How can a small helical protein cover exposed hydrocarbon while accommodating the charges and backbone groups beside it? This site on the minor tail protein poses that problem, mixing aliphatic and aromatic side chains with aspartates, lysines and arginines.

Target sequence: MALVATLGKFKKDPQAVLDWDIDWSKWLARAGDTITAVSATVTPSGGLAVDSSSTSASAVKVWLSGGVAGTSYQVTVHITTSGGRQDDRSFQVDCKEM

Starting minibinder, 87 residues: LSMSKKQLKEIVEEVLEELKKKPASDRTKQNVIATMATAVKDSGGSSEEDMDAAEKIGEFIYQFYAKGLKPNSPANKQKIYDFVDSL

This is the structural model for those sequences.
Amino acid sequence: MALVATLGKFKKDPQAVLDWDIDWSKWLARAGDTITAVSATVTPSGGLAVDSSSTSASAVKVWLSGGVAGTSYQVTVHITTSGGRQDDRSFQVDCKEM
Amino acid sequence: LSMSKKQLKEIVEEVLEELKKKPASDRTKQNVIATMATAVKDSGGSSEEDMDAAEKIGEFIYQFYAKGLKPNSPANKQKIYDFVDSL
């Protein structure tokens, strides 16, 4: 497994329900694009759940719940833009009893 | 650190302006850190040291919000800059 540059590592108690805002405004400004679609995936599956993902013109809010204590998850957020461009941003969630 | 402390302070300015636009309910610890991390990455920072600095600065900024304070006041902004200089 290669080291992937992510937005960072975040700790999460399995019982917490938390939101992350991921911003694309500087990336979008290059072309004057807005976000038109979003999806989010979690690896490994079956523990940490994406409860919802929603978008504004330039940012995404992802709600996460669950996770197995002792397990690290990569959350990847994928956008499609008004100009037809696509991009991924990822972060790591380390689940631990807190 | 591949990023200079001057660059990090410029990023802090951008982050504080972006956070000011958010409703207070969205200025959570993870969101303040994610905002800082995104800004560092967008400015060319990608090493583990750069992202670690982003986390520490974001946590420091968050402490102002956690106390009901405004981190973008001139006095509080200077405290954040001093924290950056201490890294």

All structures here are computed rather than measured, so every effect on binding should be read as a prediction. Each mutant is ranked against the parent, the best design up to that point. Residues belong to the binder unless identified as the target's.

What does Thr38Asn + Asp42Ala do in helix 2?

Prediction: A large loss. In the parent, Thr38 rests against target Asp23, while Asp42 touches target Lys26 and forms a salt bridge with target Arg89. The mutant cannot be placed reliably on the target. Removing the charge pair may contribute, but the two edits cannot be separated.

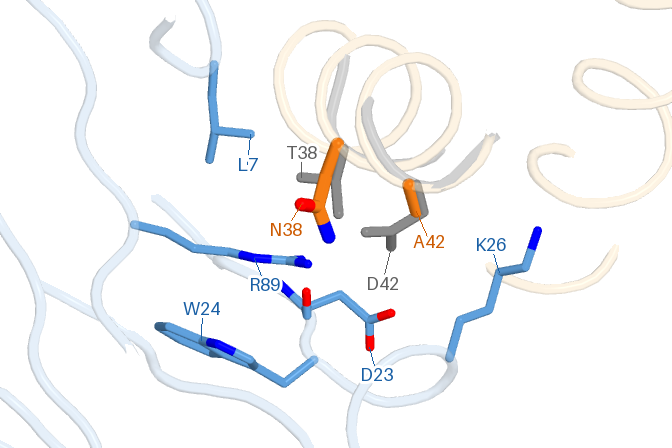
Thr38Asn + Asp42Ala overlaid on the parent's pose near target Asp23, Lys26 and Arg89, with old side chains gray, new ones orange and target residues blue. The close-ups each come from a single predicted structure, whose polar contacts are dashed; the text goes by what most predictions agree on, which may be fewer bonds.

How does lengthening a loop acid with Asp26Glu fare?

Prediction: The edit is expected to be harmful. Asp26 pairs with target Lys61 despite lying near target Asp19 and Asp21. Glu26 loses that salt bridge yet stays near target Asp21, plausibly leaving repulsion without compensation.

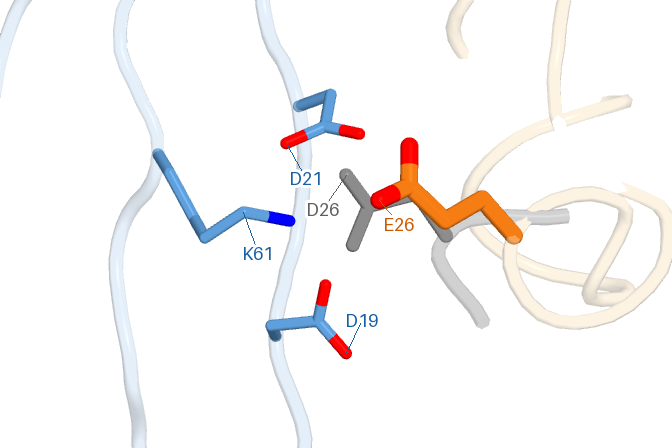
Asp26Glu beside target Asp19, Asp21 and Lys61.

What follows from Thr38Trp?

Prediction: It is predicted to be severely damaging. A bulky indole replaces the small threonine lying against target Asp23, and modeling finds no dependable bound arrangement. Crowding is a reasonable inference.

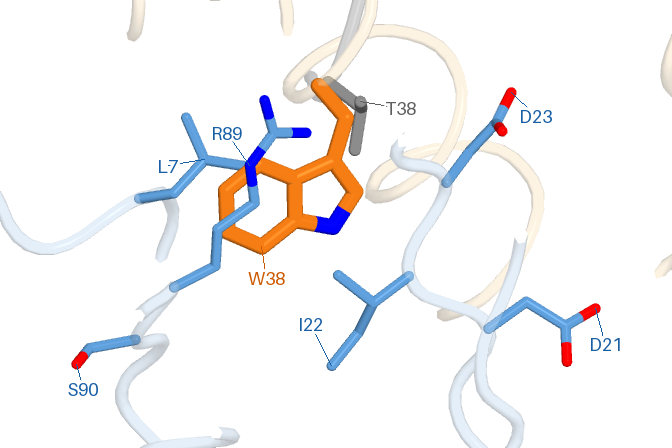
Thr38Trp with target Leu7, Ile22, Asp23 and Arg89.

And Thr38Val at the same position?

Prediction: A large gain, and this mutant becomes the parent. Valine keeps threonine's branched shape and its contact with target Asp23, but exchanges the hydroxyl for a methyl and also reaches target Leu7. A compact nonpolar group appears to suit that leucine.

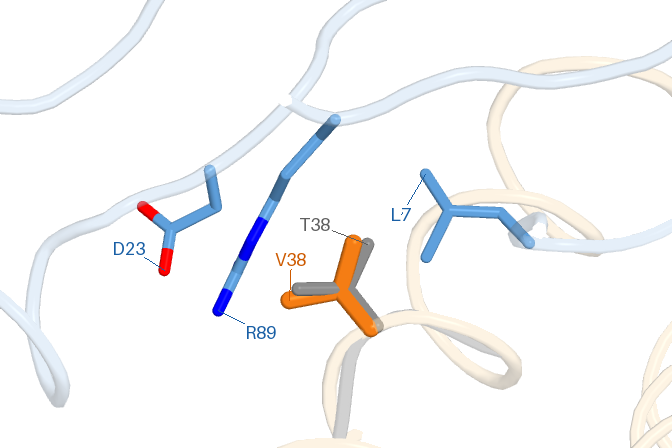
Thr38Val with target Leu7, Asp23 and Arg89.

How does Glu14Gln + Val38Ser compare?

Prediction: The pair brings a predicted loss. On helix 1, Glu14's salt bridge to target Lys26 becomes a hydrogen bond. Ser38 still touches target Asp23 but gives up target Leu7. Either edit could be responsible, and a new backbone hydrogen bond between Asp42 and target Arg30 does not compensate.

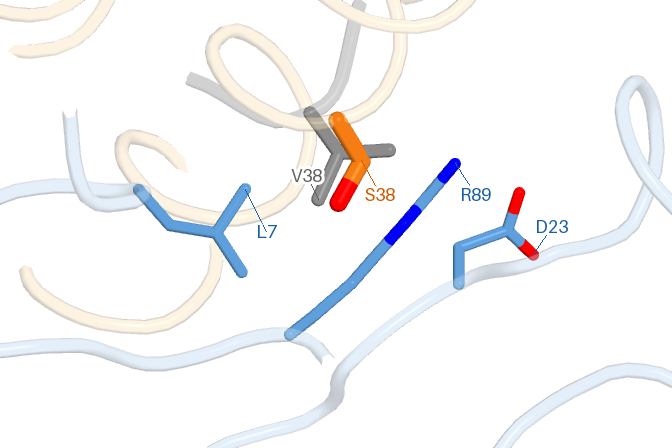
Val38Ser near target Leu7, Asp23 and Arg89.

What happens when Ile33Val removes a carbon from helix 2?

Prediction: The edit is predicted to be harmful. Both side chains lie against target Phe10, so the contacts alone do not explain the difference.

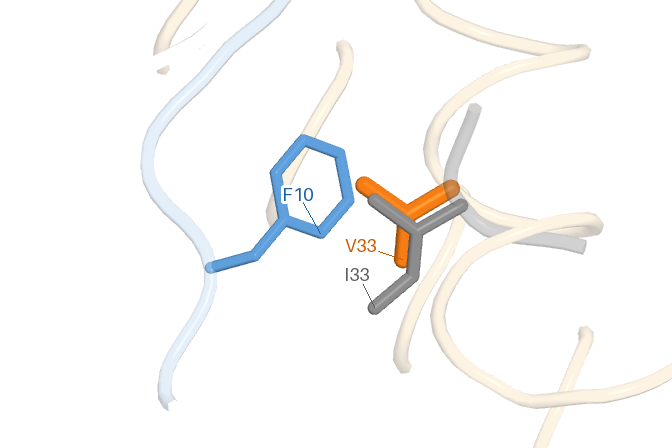
Ile33Val next to target Phe10.

What about the isomer, Ile33Leu?

Prediction: A large loss. Isoleucine meets target Phe10, whereas the leucine mutant has no trustworthy placement. Since size and hydrophobicity hardly change, the position of the branch probably matters.

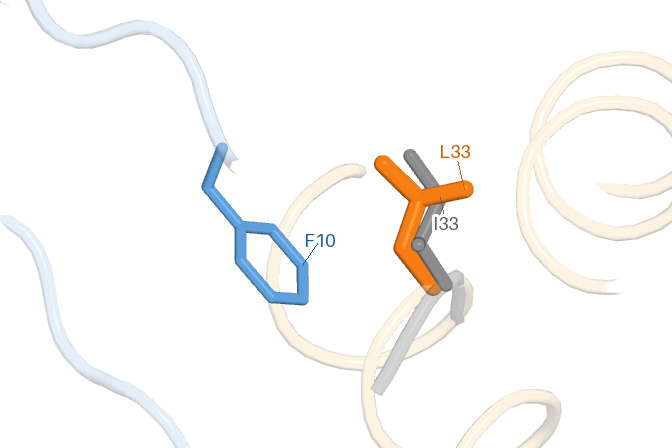
Ile33Leu superimposed on the parent's pose beside target Phe10.

How does the loop respond to Asp26Tyr?

Prediction: The edit is expected to be very damaging. Tyrosine removes a like-charge encounter and leans on target Asp21, but forfeits the salt bridge to target Lys61. Lys22 and Asn31 also lose their polar links to target Asp21, and Asn31 leaves target Trp20, suggesting that the ring disturbs a wider network.

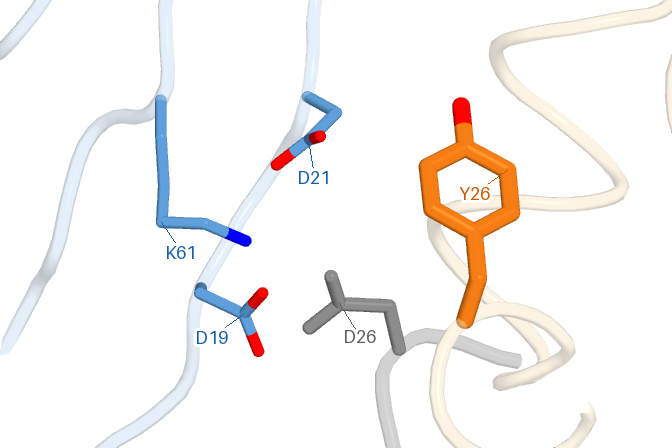
Asp26Tyr among target Asp19, Asp21 and Lys61.

What is the effect of Ala34Met in helix 2?

Prediction: It is predicted to be advantageous and is carried forward. Alanine only grazes the target, while methionine reaches target Leu7, Phe10, Trp20, Ile22 and Phe91. Its flexible chain seems to fill a hydrophobic hollow, outweighing a lost hydrogen bond between Asn31 and target Asp21.

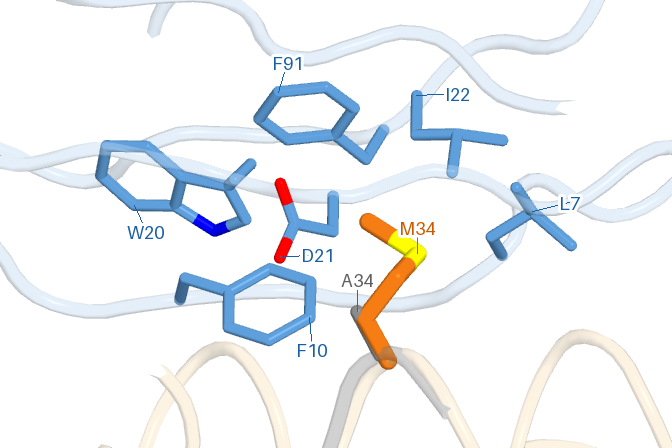
Ala34Met with target Leu7, Phe10, Trp20, Ile22 and Phe91.

What does Lys41Trp + Glu55Asn do across helices 2 and 3?

Prediction: A gain, so both edits join the parent. Lys41 touches target Leu7, and the broader tryptophan covers target Ala5 too. Glu55 scarcely reaches target Lys9, whereas Asn55 hydrogen-bonds to the backbone of target Leu7 and Lys9. Lys22 and Asp26 lose their salt bridges, apparently an affordable cost. Neither edit can be credited alone.

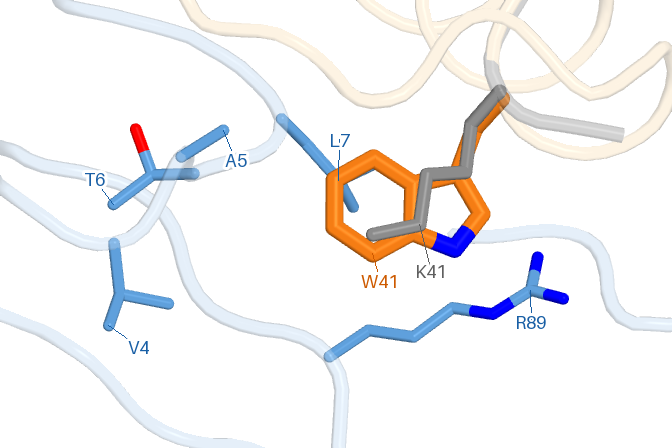
Lys41Trp near target Ala5, Thr6 and Leu7.

How does Ile33Val fare in this parent?

Prediction: Here it is predicted to be tolerated, with no gain, so isoleucine stays. Contact with target Phe10 persists, although Asn31 loses its hydrogen bond to the backbone of target Asp19. The contrast with the earlier result suggests that this edit's cost depends on the rest of the interface.

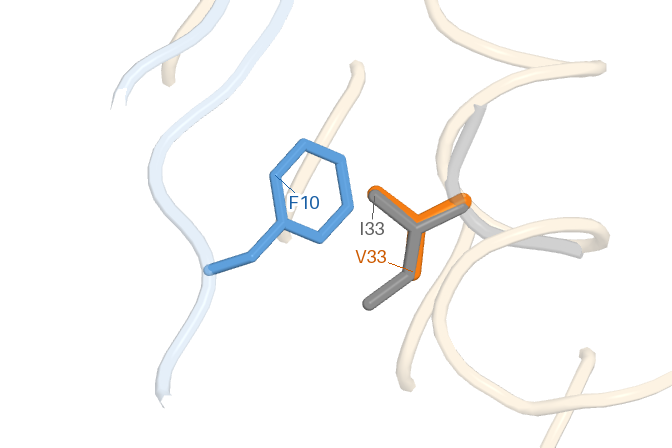
Ile33Val and target Phe10.

What comes of Val38Trp?

Prediction: The modeled loss is large. Tryptophan keeps contact with target Leu7 and trades target Asp23 for target Ile22 and Arg89. Meanwhile Met34 loses target Ile22 and Gln30 loses target Phe10. Although salt bridges return elsewhere, the ring seems to disrupt its neighbors' packing.

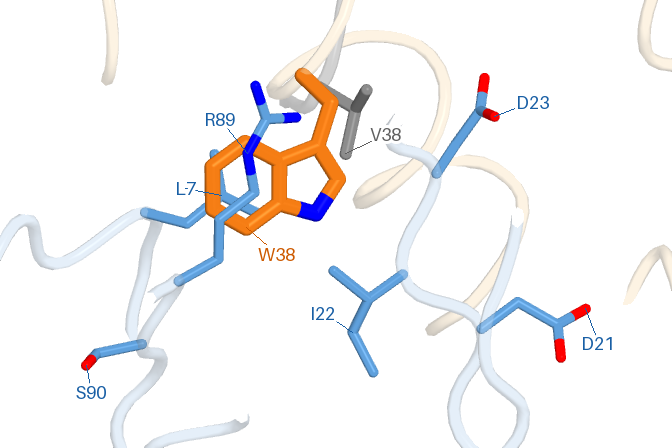
Val38Trp amid target Leu7, Ile22, Asp23 and Arg89.

Where does Val38Asn + Trp41Leu rank?

Prediction: Far below the parent, a large predicted loss. Asn38 hydrogen-bonds to target Arg89, and Leu41 touches target Ala5 and Arg89, but both positions abandon target Leu7. Asn31 also loses its bonds to the target backbone. Uncovering the target leucine may matter, though each edit's share is unknown.

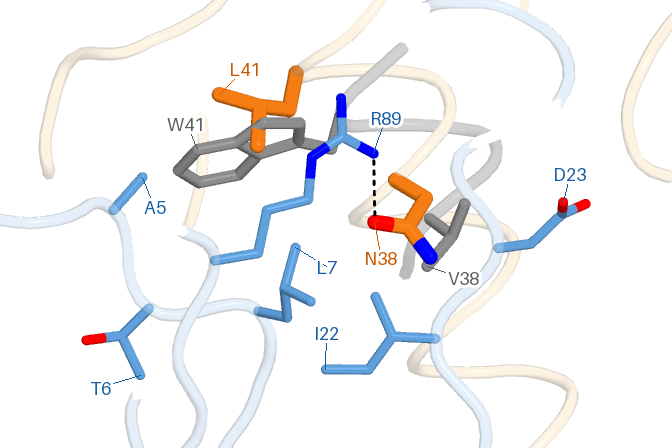
Val38Asn + Trp41Leu with target Ala5, Leu7 and Arg89.

What if Asp42Tyr replaces an acid with a ring?

Prediction: This is expected to be damaging. Tyrosine lies against target Lys26, Trp27 and Arg30 and adds hydrogen bonds, but sacrifices the salt bridge to target Arg89. That charge pair appears to be worth more than the added surface.

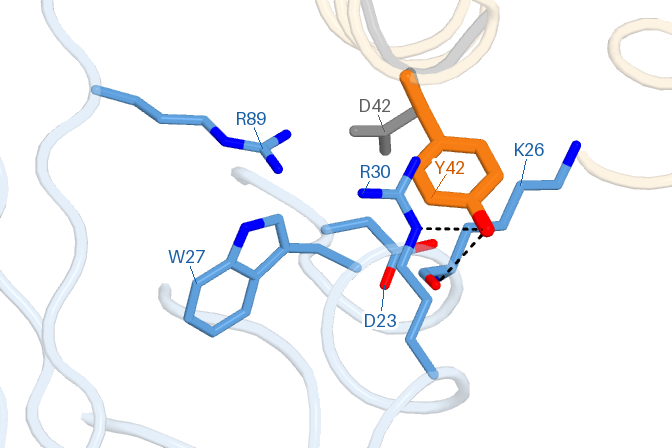
Asp42Tyr beside target Lys26, Trp27, Arg30 and Arg89.

Does shortening an acid with Glu14Asp matter?

Prediction: It is predicted to be harmless, and the parent stands. Aspartate makes no lasting target contact, so Glu14's salt bridge to target Lys26 probably contributes little.

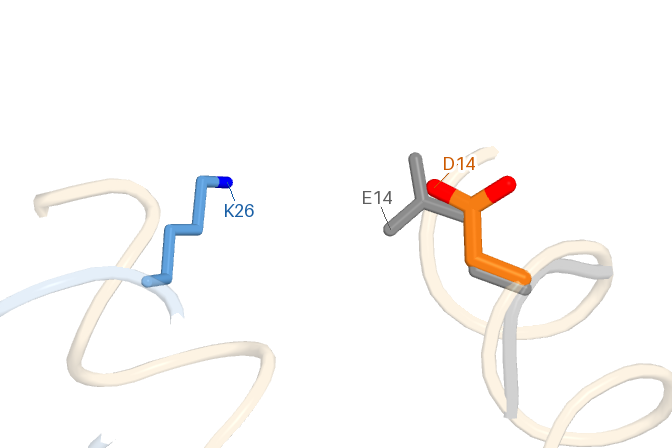
Glu14Asp and target Lys26.

What does adding a charge with Gln30Glu do in helix 2?

Prediction: Modeled binding is essentially unchanged, and glutamine stays. Glutamate loses the hydrogen bond to the backbone of target Asp19 but still rests on target Phe10 and Trp20. That packing, perhaps helped by Asp26 pairing again with target Lys61, may suffice.

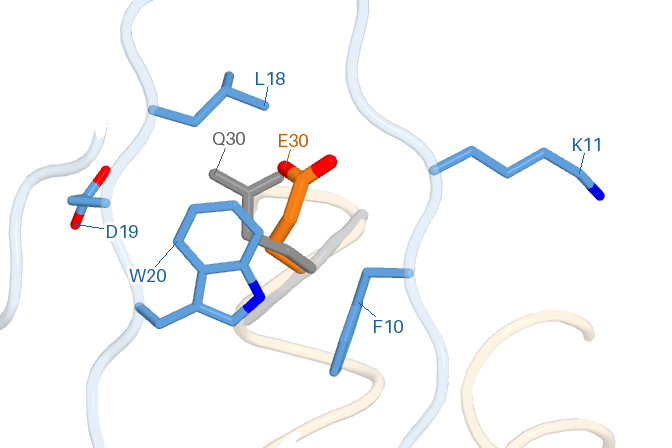
Gln30Glu near target Phe10, Asp19 and Trp20.

How does Trp41Tyr + Ser46Asp compare?

Prediction: The pair is predicted to be tolerated, without displacing the parent. Tyrosine preserves aromatic cover of target Ala5 and Leu7 and adds target Arg89, although Val38 loses target Leu7. In the loop, Ser46 only brushes target Ala5, and Asp46 has no stable partner on the target.

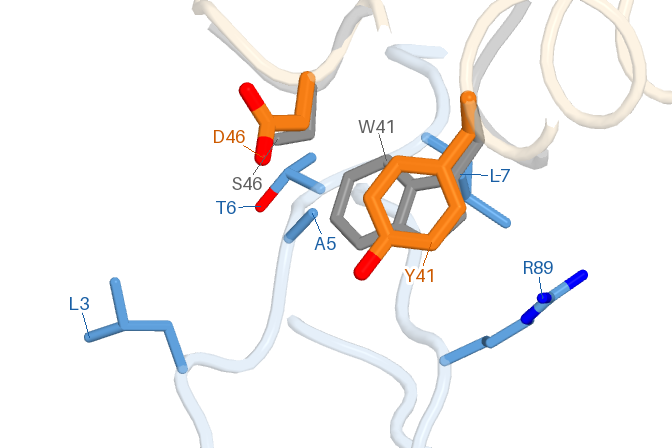
Trp41Tyr + Ser46Asp with target Ala5, Leu7 and Arg89.

What happens when Ile33Thr introduces a hydroxyl?

Prediction: Neither gain nor loss, so the edit is not kept. Threonine still meets target Phe10. Like isoleucine and valine, but unlike leucine, it branches at the beta carbon, which may explain the tolerance.

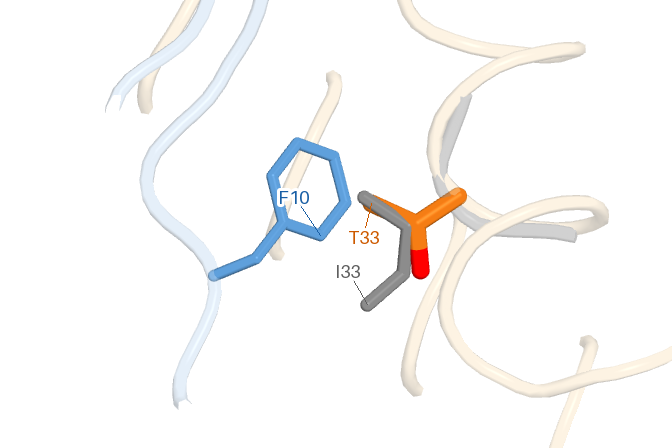
Ile33Thr beside target Phe10.

The best design in the series carries Ala34Met + Thr38Val + Lys41Trp + Glu55Asn, with a confidently modeled interface and a large predicted gain over the start.

Its sequence: LSMSKKQLKEIVEEVLEELKKKPASDRTKQNVIMTMAVAVWDSGGSSEEDMDAANKIGEFIYQFYAKGLKPNSPANKQKIYDFVDSL

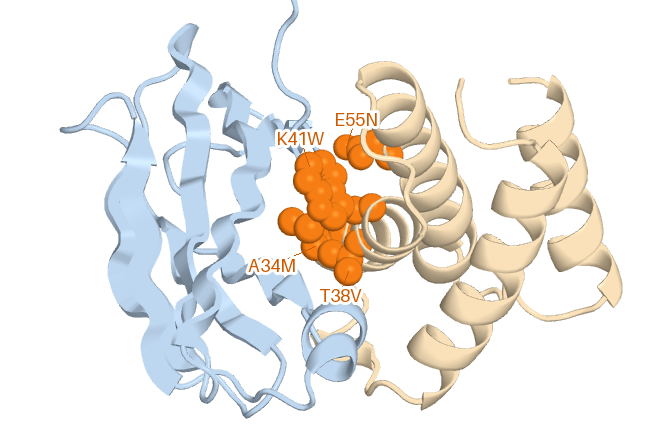
The whole final complex, with the target pale blue, the binder pale orange and side chains that differ from the start as orange spheres.

The predictions favor a binder whose helix 2 fits nonpolar side chains around target Leu7 and Phe10. Position 34 benefits from a long, flexible methionine, and position 38 from a compact valine. Position 33 favors beta branching, with isoleucine the safest choice. An aromatic ring at 41 does well alongside Asn55, which bonds to the target backbone, while Ala37 and Met51 add cover for target Leu7.

Around this core, the models favor Asn31 against the backbone of target Asp19 and Asp21, an aspartate at 42 facing target Arg89, and aspartate over glutamate or tyrosine at 26. Position 14 accepts either acid, and position 30 glutamine or glutamate. The predictions argue against tryptophan at 38, probably polar residues there too, leucine at 33, and trading Asp42's salt bridge for a larger ring.